Mutating a nanobody against a DUF503 domain-containing protein

The target, a DUF503 domain-containing protein from Synergistales, has this sequence: MTGVPKIFLAITLMTIRIPSAGSLKDRRHVVKSLIDLLRKRLNVSVSDLGPDNTWDLAYIAVASVTSSAKEAESLLDAVERSVLSAEAKNGFEIINFDREVEYYGQIKG

The starting nanobody (VHH) is: QVQLQESGGGLVQAGGSLRLSCAVSGITVSSASVYWYRQAPGKQRELVAIISKSGIPVYADSAKGRFTISRDNTKNTVYLQMDNLKPEDTAVYYCNARPRFQSYWGQGTQVTVSS

Modelled complex:
């Protein structure tokens, strides 16, 4: 019997407020800067989930695949630390930060 | 009714230590990220330290190596241990708790560091 290794997903959903934004251009700048920071520092996929019609609010998703729950938790710690450190300097406030690890014990093909 | 009460401030000589407390009621403290800010007279409020819902500490440059933030879930309290205090640390210290989509402030505690 050939076993498929377990896979683990590290998942974050964060909500930020951008109190200094006065336009959608300002929103795009702040969000892009945060996404670029996360991609540069960490092996993660990052997506701006909108809303596209609001300039002071953003939902941002982060995800990555790891080979263990421990690695997934360490990655989530790194994401959270990076975002919190950036908050102090970059003109946004975190108003929600949810994180979880999901795993698939068996993938059937 | 979420309430935050800071305590532990006071007068201390340079090089001394203080431990500030932020007692939280109305929510479980681990449901919120908790921020410590300070504001000296005539200056803008500045971030000192954060402890996230997950327990991850983050420090401003001025606090690194001297201050330690921690959380005691059984006492529903966040602490700021301040060591090797300097006159420049003189300020009113505020805690700010951010549960999901909300933000609450305490009234502040005065820290005065004499030379």
């Amino acid at each position: 019997m050939t076993g498929v290794p377990k896979i683990f997903l590290a998942i974050t959903l964060m909500t930020i407020r951008i109190p200094s934004a006065g336009s959608l251009k300002d929103r795009r700048h702040v969000v892009k800067s945060l996404i670029d920071l996360l991609r540069k520092r960490l092996n993660v996929s990052v997506s701006d989930l909108g809303p596209d019609n609001t300039w002071d609010l953003a939902y941002i998703a982060v995800a990555s695949v790891t080979s263990s729950a421990k690695e997934a938790e360490s990655l989530l710690d790194a994401v959270e630390r990076s975002v919190l450190s950036a908050e102090a300097k970059n003109g946004f406030e975190i108003i929600n930060f949810d994180r979880e690890v999901e795993y698939y014990g068996q993938i059937k093909g | 009714q979420v309430q935050l009460q800071e305590s532990g401030g006071g007068l201390v000589q340079a090089g001394g230590s203080l431990r500030l407390s932020c007692a939280v009621s109305g929510i479980t403290v681990s449901s919120a990220s908790v921020y410590w800010y300070r504001q000296a007279p005539g200056k803008q409020r500045e971030l000192v330290a954060i402890i996230s819902k997950s327990g991850i500490p983050v420090y401003a440059d001025s606090a690194k190596g001297r201050f330690t933030i921690s959380r005691d879930n059984t006492k529903n309290t966040v602490y700021l241990q301040m060591d090797n205090l300097k006159p420049e640390d003189t300020a009113v210290y505020y805690c700010n708790a951010r549960p999901r989509f909300q933000s609450y402030w305490g009234q502040g505690t005065q820290v005065t560091v004499s030379s």

The site on the target combines a helical surface, from Asp77 to Ala88, with strand residues including Thr15 and Glu93 to Arg99. All structures and outcomes here are in silico predictions, with nothing measured. Numbering runs sequentially along each chain rather than by an antibody scheme. Mutations are always in the nanobody, and their contact partners are always in the target.

The first mutant combines p.Tyr35Asp, p.Lys53Arg and p.Phe101Asn. Tyr35 in CDR1 hydrogen-bonds to the target's Glu87, and Lys53 in CDR2 pairs with Asp98 and bonds to the Phe97 backbone. Phe101 in CDR3 lies against Thr15, Ile95 and Asn96, its backbone bonded to that of Ile95. The mutant is predicted to bind far worse than the start. The model cannot place it reliably, and repulsion between Asp35 and Glu87 is one possible cause.

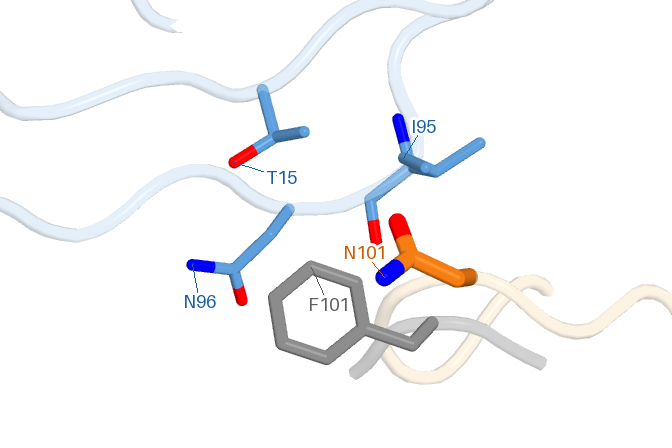
Here p.Phe101Asn is overlaid on the earlier pose, with the old side chain gray, the new one orange and the target's Thr15, Ile95 and Asn96 blue. Here and below, any dashes link polar atoms that lie close in one sampled model; only those that persist from model to model count as bonds in the text.

Next come p.Ile50Tyr, p.Lys53Phe and p.Ile56Trp, all in CDR2. Ile50 rests on the target's Leu84, Ile56 covers Asp77, Glu80 and Arg81, and Lys53 holds Asp98. This mutant underperforms the start badly in silico. No dependable pose emerges, perhaps because the aromatics crowd the helix or because the salt bridge is removed.

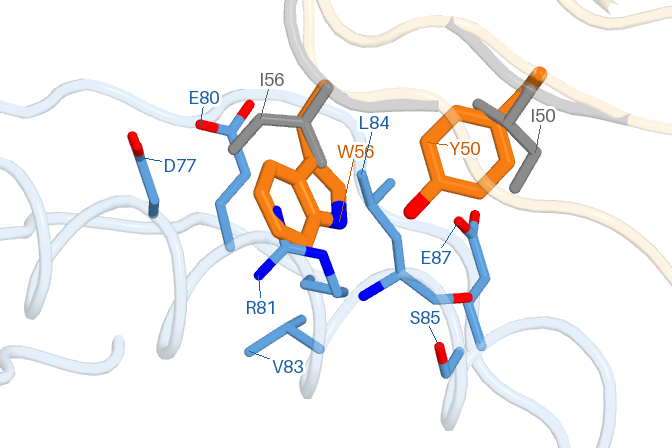
p.Ile56Trp and p.Ile50Tyr are overlaid on the earlier pose near target Glu80, Arg81 and Leu84.

The single mutation p.Arg100Lys changes a CDR3 residue that touches the target's Asn96 and forms a salt bridge with Asp98. Predicted binding is far worse than for the start, and the pose is uncertain. Lysine keeps the charge, so the contacts offer no clear explanation.

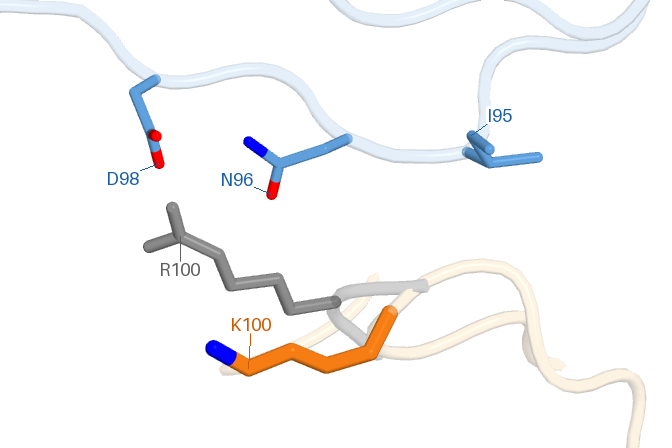
p.Arg100Lys is overlaid on the earlier pose beside target Ile95, Asn96 and Asp98.

Also in CDR3, p.Arg98Tyr replaces the arginine that forms a salt bridge with the target's Glu87. It underperforms the start by a wide margin in silico, with no trustworthy pose. A neutral ring cannot balance the carboxylate, which suggests that this ion pair matters.

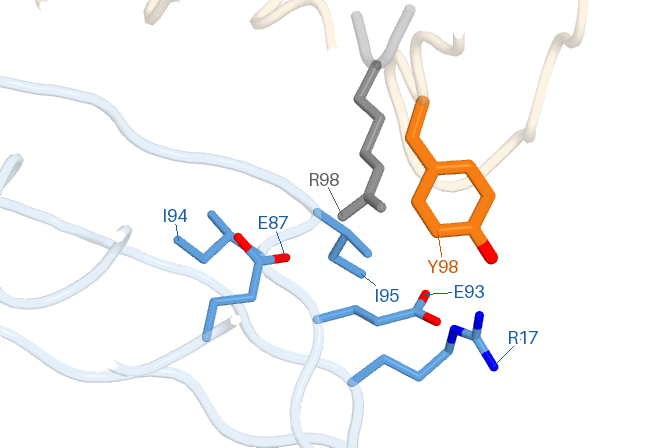
p.Arg98Tyr is overlaid on the earlier pose near target Glu87, Ile94 and Ile95.

The next mutant carries p.Tyr35Pro, p.Ser52Thr and p.Arg100Asn. The original residues engage the target's Glu87, Glu80 and Asp98 respectively. It is predicted to bind much worse than the start and finds no convincing placement. Proline cannot bond to Glu87 and may distort the nanobody's strand, though the other mutations could contribute.

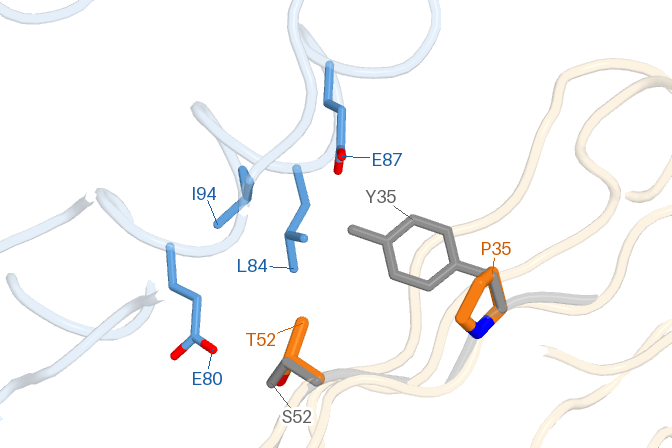
p.Ser52Thr and p.Tyr35Pro are overlaid on the earlier pose near target Glu80, Leu84 and Glu87.

Now take p.Tyr35Phe, p.Ser54Arg and p.Phe101Trp. Tyr35 bonds to the target's Glu87, Ser54 bonds to Glu80 and touches Arg99, and Phe101 lies against Ile95 and its neighbors. In silico, the mutant falls far below the start. Without a reliable pose, the missing hydroxyl, a positive charge near the target's Arg99 and the larger ring all remain suspects.

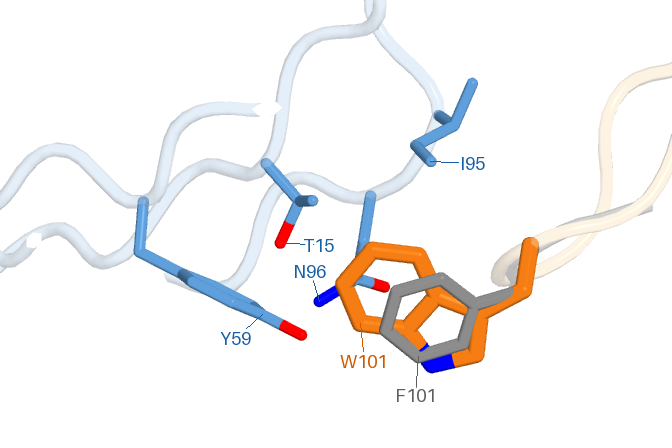
p.Phe101Trp is overlaid on the earlier pose by target Thr15, Tyr59, Ile95 and Asn96.

Another mutant groups p.Arg100Met, p.Phe101Glu and p.Ser103His in CDR3. Arg100 pairs with the target's Asp98, Phe101 covers Thr15, Ile95 and Asn96, and Ser103 has no regular partner. It outperforms the start in silico and becomes the best design so far. Glu101 forms a salt bridge with the target's Arg17 while still touching Ile95, His103 hydrogen-bonds to Glu93, and Met100 only grazes Ile95 and Asn96. Lys53 trades Phe97 and Asp98 for Asn96. The new polar pairs may outweigh the lost ones, and arginine at 100 is evidently dispensable in this combination.

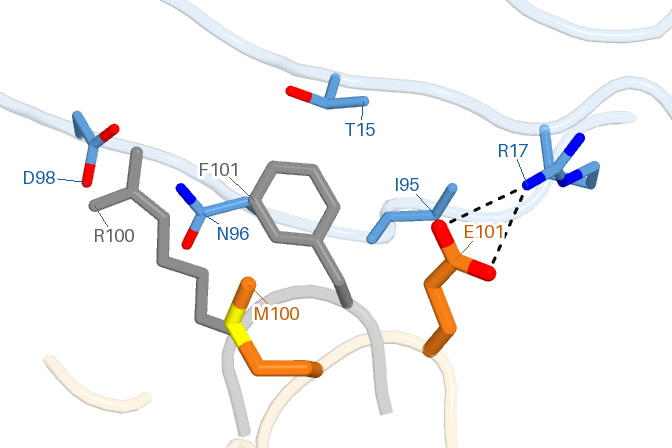
p.Phe101Glu and p.Arg100Met are shown with target Thr15, Arg17, Ile95, Asn96 and Asp98.

On that background, p.Pro99Glu changes a CDR3 residue with no lasting target contact. The mutant is predicted to bind better than the best design so far, and it is carried forward. Glu99 has no partner either, but Met100 now settles against the target's Asn96. The effect is probably indirect, perhaps because removing proline lets the loop adjust.

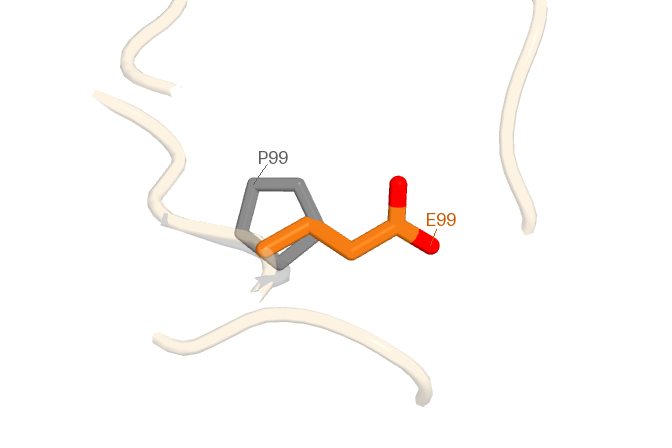
p.Pro99Glu is shown with no target residue near enough to draw.

Next are p.Ile56Trp, p.Val58Phe and p.Glu101Val. Ile56 and Val58 lie along the target's helix between Asp77 and Ser85, while Glu101 pairs with Arg17. This mutant underperforms the best design so far in silico. It docks differently, with Trp56 on the target's Arg17 and Ile95, Phe58 on Thr15, Tyr59 and Ile95, and Val101 on Glu80 and Arg81. The loops have roughly swapped surfaces, possibly because large rings fit the helix poorly.

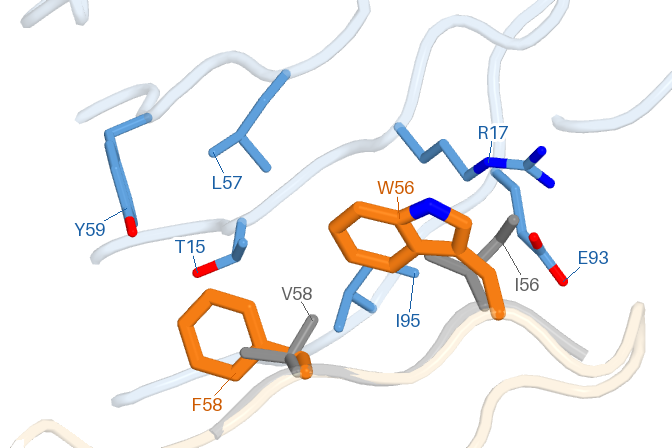
p.Ile56Trp and p.Val58Phe are shown near target Thr15, Arg17, Tyr59 and Ile95, with the old binder overlaid on the new pose.

The following mutant has p.Ser33Asn, p.Pro57Ile and p.His103Val. Ser33 in CDR1 has no consistent partner, Pro57 in CDR2 brushes the target's Arg81, and His103 bonds to Glu93. It outperforms the best design so far in silico, and all three mutations are kept. The Ile57 backbone hydrogen-bonds to Arg81, while Asn33 and Val103 lightly touch Leu84 and Ile95 respectively. Lys53 regains Phe97 and Asp98, and Ile56 reaches Leu84. Glu101 leaves Arg17 and now hydrogen-bonds to Thr15 and, backbone to backbone, to Ile95. A better-seated CDR2 plausibly offsets the lost Arg17 and Glu93 pairings, but no mutation can be credited alone.

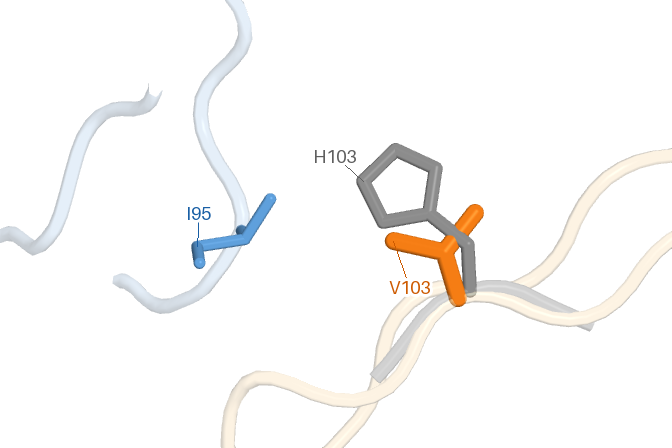
p.His103Val is shown beside target Ile95, with the old binder overlaid on the new pose.

Then come p.Met100Arg, p.Glu101Phe and p.Val103Gln. Met100 skims the target's Asn96, Glu101 holds Thr15, Ile95 and Asn96, and Val103 skims Ile95. The mutant is predicted to bind worse than the best design so far. Gln103 bonds to Glu93, but Arg100 makes only glancing contacts, and Phe101 lies on the target's Leu57 and Ile95 without the backbone bond. Lys53 loses Phe97 and Asp98, and framework Leu47 loses Ala88, suggesting that the whole nanobody has shifted.

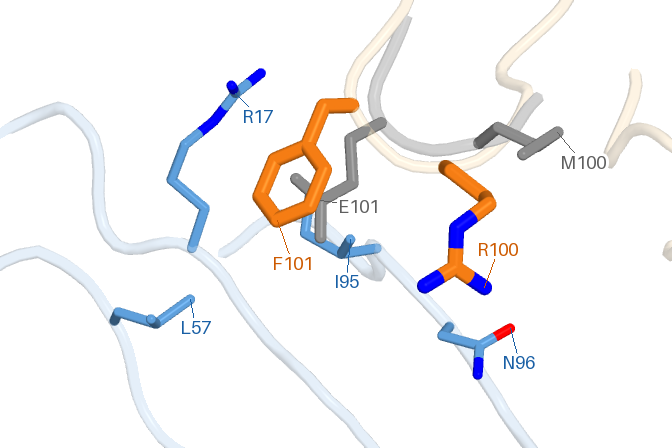
p.Glu101Phe and p.Met100Arg are shown near target Leu57, Ile95 and Asn96, with the old binder overlaid on the new pose.

Consider p.Tyr35Trp, p.Ser54Asn and p.Arg98Asp. Tyr35 and Arg98 both hold the target's Glu87, Arg98 now also bonds to the Ile94 backbone, and Ser54 bonds to Glu80. Predicted binding is far worse than for the best design so far, and the placement is unreliable. A likely contributor is that Glu87 loses its partners and faces another negative charge.

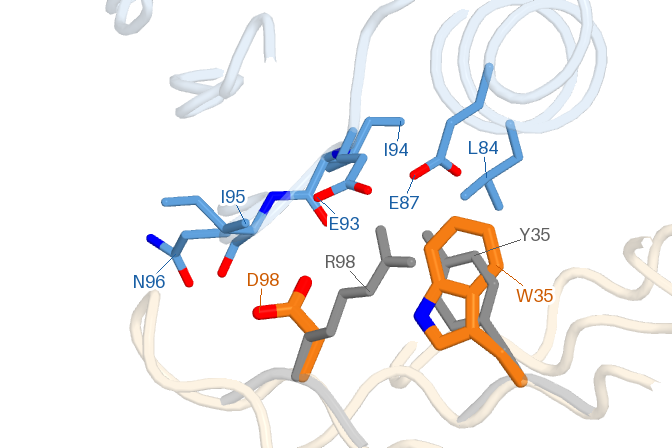
p.Tyr35Trp and p.Arg98Asp are overlaid on the earlier pose near target Leu84, Glu87 and Ile94.

The mutations p.Tyr35His, p.Ser52Lys and p.Val58Ile all face the target's helix, where the old residues meet Glu87, Glu80, and Leu84 with Ser85 respectively. The mutant greatly underperforms the best design so far in silico, with no credible pose. Histidine may be too short to reach Glu87, and lysine may be too long for the serine's space.

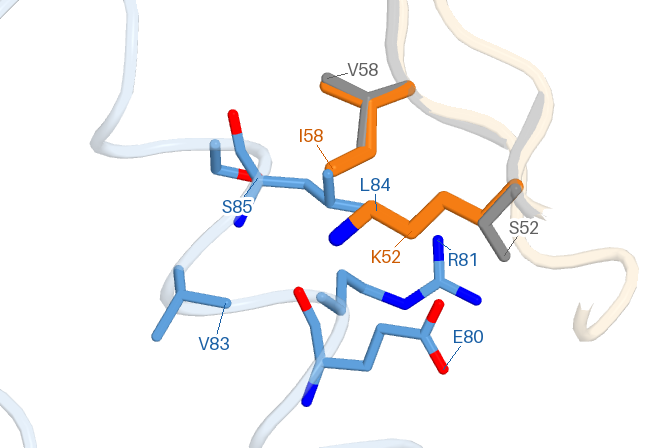
p.Val58Ile and p.Ser52Lys are overlaid on the earlier pose near target Glu80, Leu84 and Ser85.

On its own, p.Tyr35Phe removes just the hydroxyl that bonds to the target's Glu87. This mutant is predicted to bind far worse than the best design so far. The ring still lies against Glu87 and touches Leu84, but the hydrogen bond is gone. Lys53 also loses Phe97 and Asp98, and Glu101 loses its backbone bond to Ile95. The hydroxyl therefore seems to help position the entire interface.

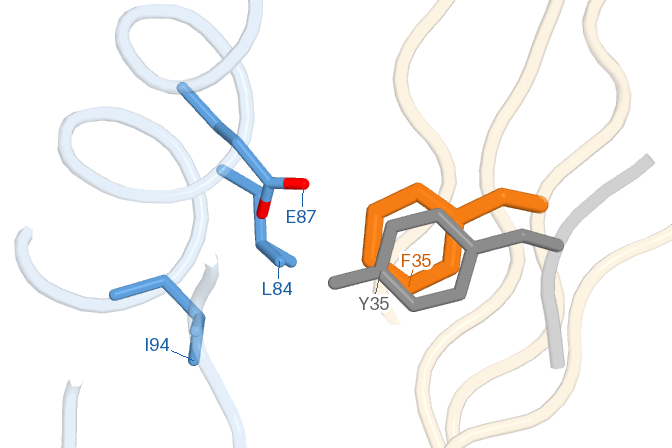
p.Tyr35Phe is shown with target Leu84, Glu87 and Ile94.

In CDR2, the next mutant makes p.Lys53Arg, p.Ser54Asn and p.Ile57Pro. Lys53 holds the target's Phe97 and Asp98, Ser54 meets Glu80 and Arg99, and the Ile57 backbone bonds to Arg81. It falls well short of the best design so far in silico, a large loss. Arg53 keeps the lysine's partners and adds Asn96, and Asn54 still bonds to Glu80, but Pro57 merely brushes Arg81. Ile56 loses Leu84, Arg98 loses Ile94, and Glu101 loses its bond to Thr15. A subtly altered loop shape could be responsible.

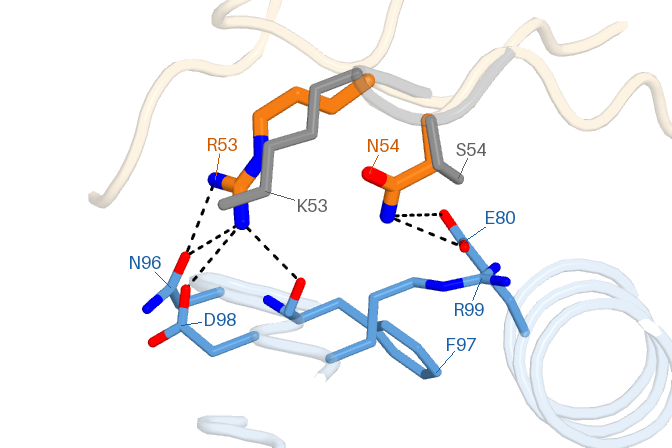
p.Lys53Arg and p.Ser54Asn are shown with target Glu80, Asn96, Phe97, Asp98 and Arg99.

Another combination is p.Lys53Gln, p.Ile56Leu and p.Arg98Tyr. Lys53 and Arg98 form salt bridges with the target's Asp98 and Glu87 respectively, while Ile56 spans the helix from Asp77 to Leu84. The mutant is predicted to bind much worse than the best design so far, and the model settles on no pose. Losing those positive charges is a likely cause, consistent with p.Arg98Tyr alone.

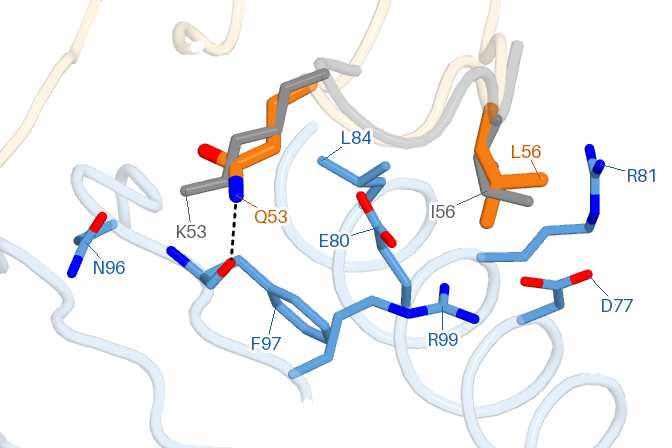
p.Ile56Leu and p.Lys53Gln are overlaid on the earlier pose near target Glu80, Arg81, Leu84 and Phe97.

Next are p.Asn33Ser, p.Met100Lys and p.Glu101Phe. Asn33 and Met100 lightly touch the target's Leu84 and Asn96 respectively, and Glu101 holds Thr15, Ile95 and Asn96. The mutant is about level with the best design so far in silico and is not carried forward. Ser33 has no regular contact, Lys100 grazes Ile95 and Asn96, and Phe101 covers the glutamate's patch and keeps the backbone bond to Ile95. That bond may matter more than the side chain. Lysine at 100 is tolerated here, so its earlier effect seems to depend on context.

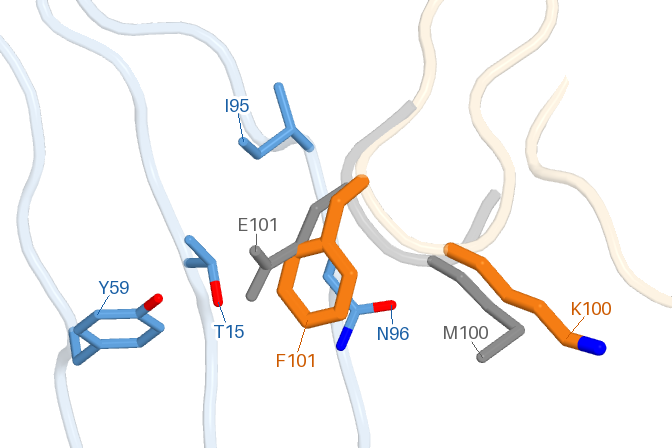
p.Glu101Phe and p.Met100Lys are shown with target Thr15, Tyr59, Ile95 and Asn96.

The mutation p.Gln102Lys changes a CDR3 residue with no persistent target contact. Predicted binding is essentially unchanged, so the best design so far stays. Lys102 finds no partner either, which probably explains the indifference.

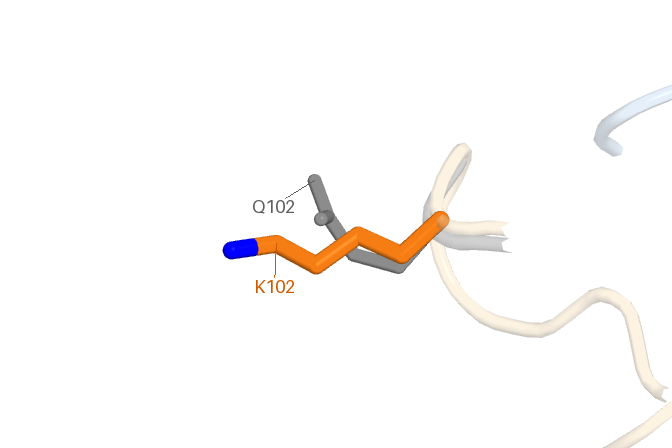
p.Gln102Lys is shown with no target residue near enough to draw.

The overall best carries p.Ser33Asn, p.Pro57Ile, p.Pro99Glu, p.Arg100Met, p.Phe101Glu and p.Ser103Val. It is predicted to bind far better than the start, with a confidently modelled interface.

Its sequence is: QVQLQESGGGLVQAGGSLRLSCAVSGITVSSANVYWYRQAPGKQRELVAIISKSGIIVYADSAKGRFTISRDNTKNTVYLQMDNLKPEDTAVYYCNAREMEQVYWGQGTQVTVSS

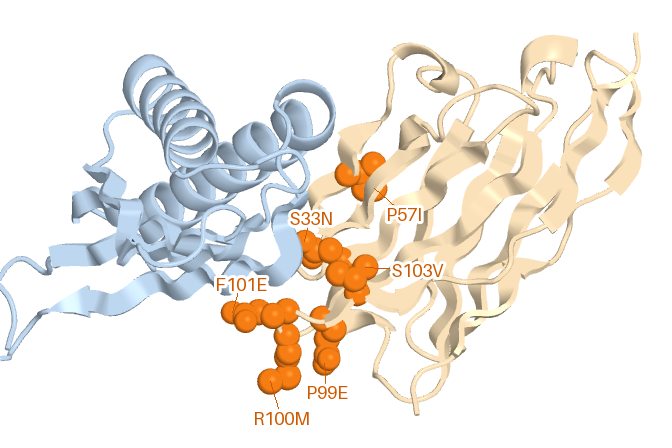
The final complex shows the target in pale blue and the nanobody in pale orange, with side chains that differ from the start as orange spheres.

The predictions favor a binder that holds the target's Glu87 with a tyrosine hydroxyl at 35 and an arginine at 98, both supported by single mutations. The remaining interface preferences rest mostly on combined mutations. On the target's helix, they point to small hydroxyl side chains at binder positions 52 and 54 for Glu80, aliphatic residues at 47, 50, 56 and 58 along the surface around Leu84, and isoleucine at 57 with its backbone bonded to Arg81. On the target's strands, they favor Lys53 reaching Phe97 and Asp98, and either glutamate or phenylalanine at 101, provided its backbone pairs with Ile95.

Binder position 102 tolerates lysine, position 100 depends on its surroundings, and glutamate is preferred to proline at 99 despite making no steady contact. The predictions argue against removing either partner of Glu87 or placing an acid beside it, and against combinations that put bulky aromatics where CDR2 meets the helix.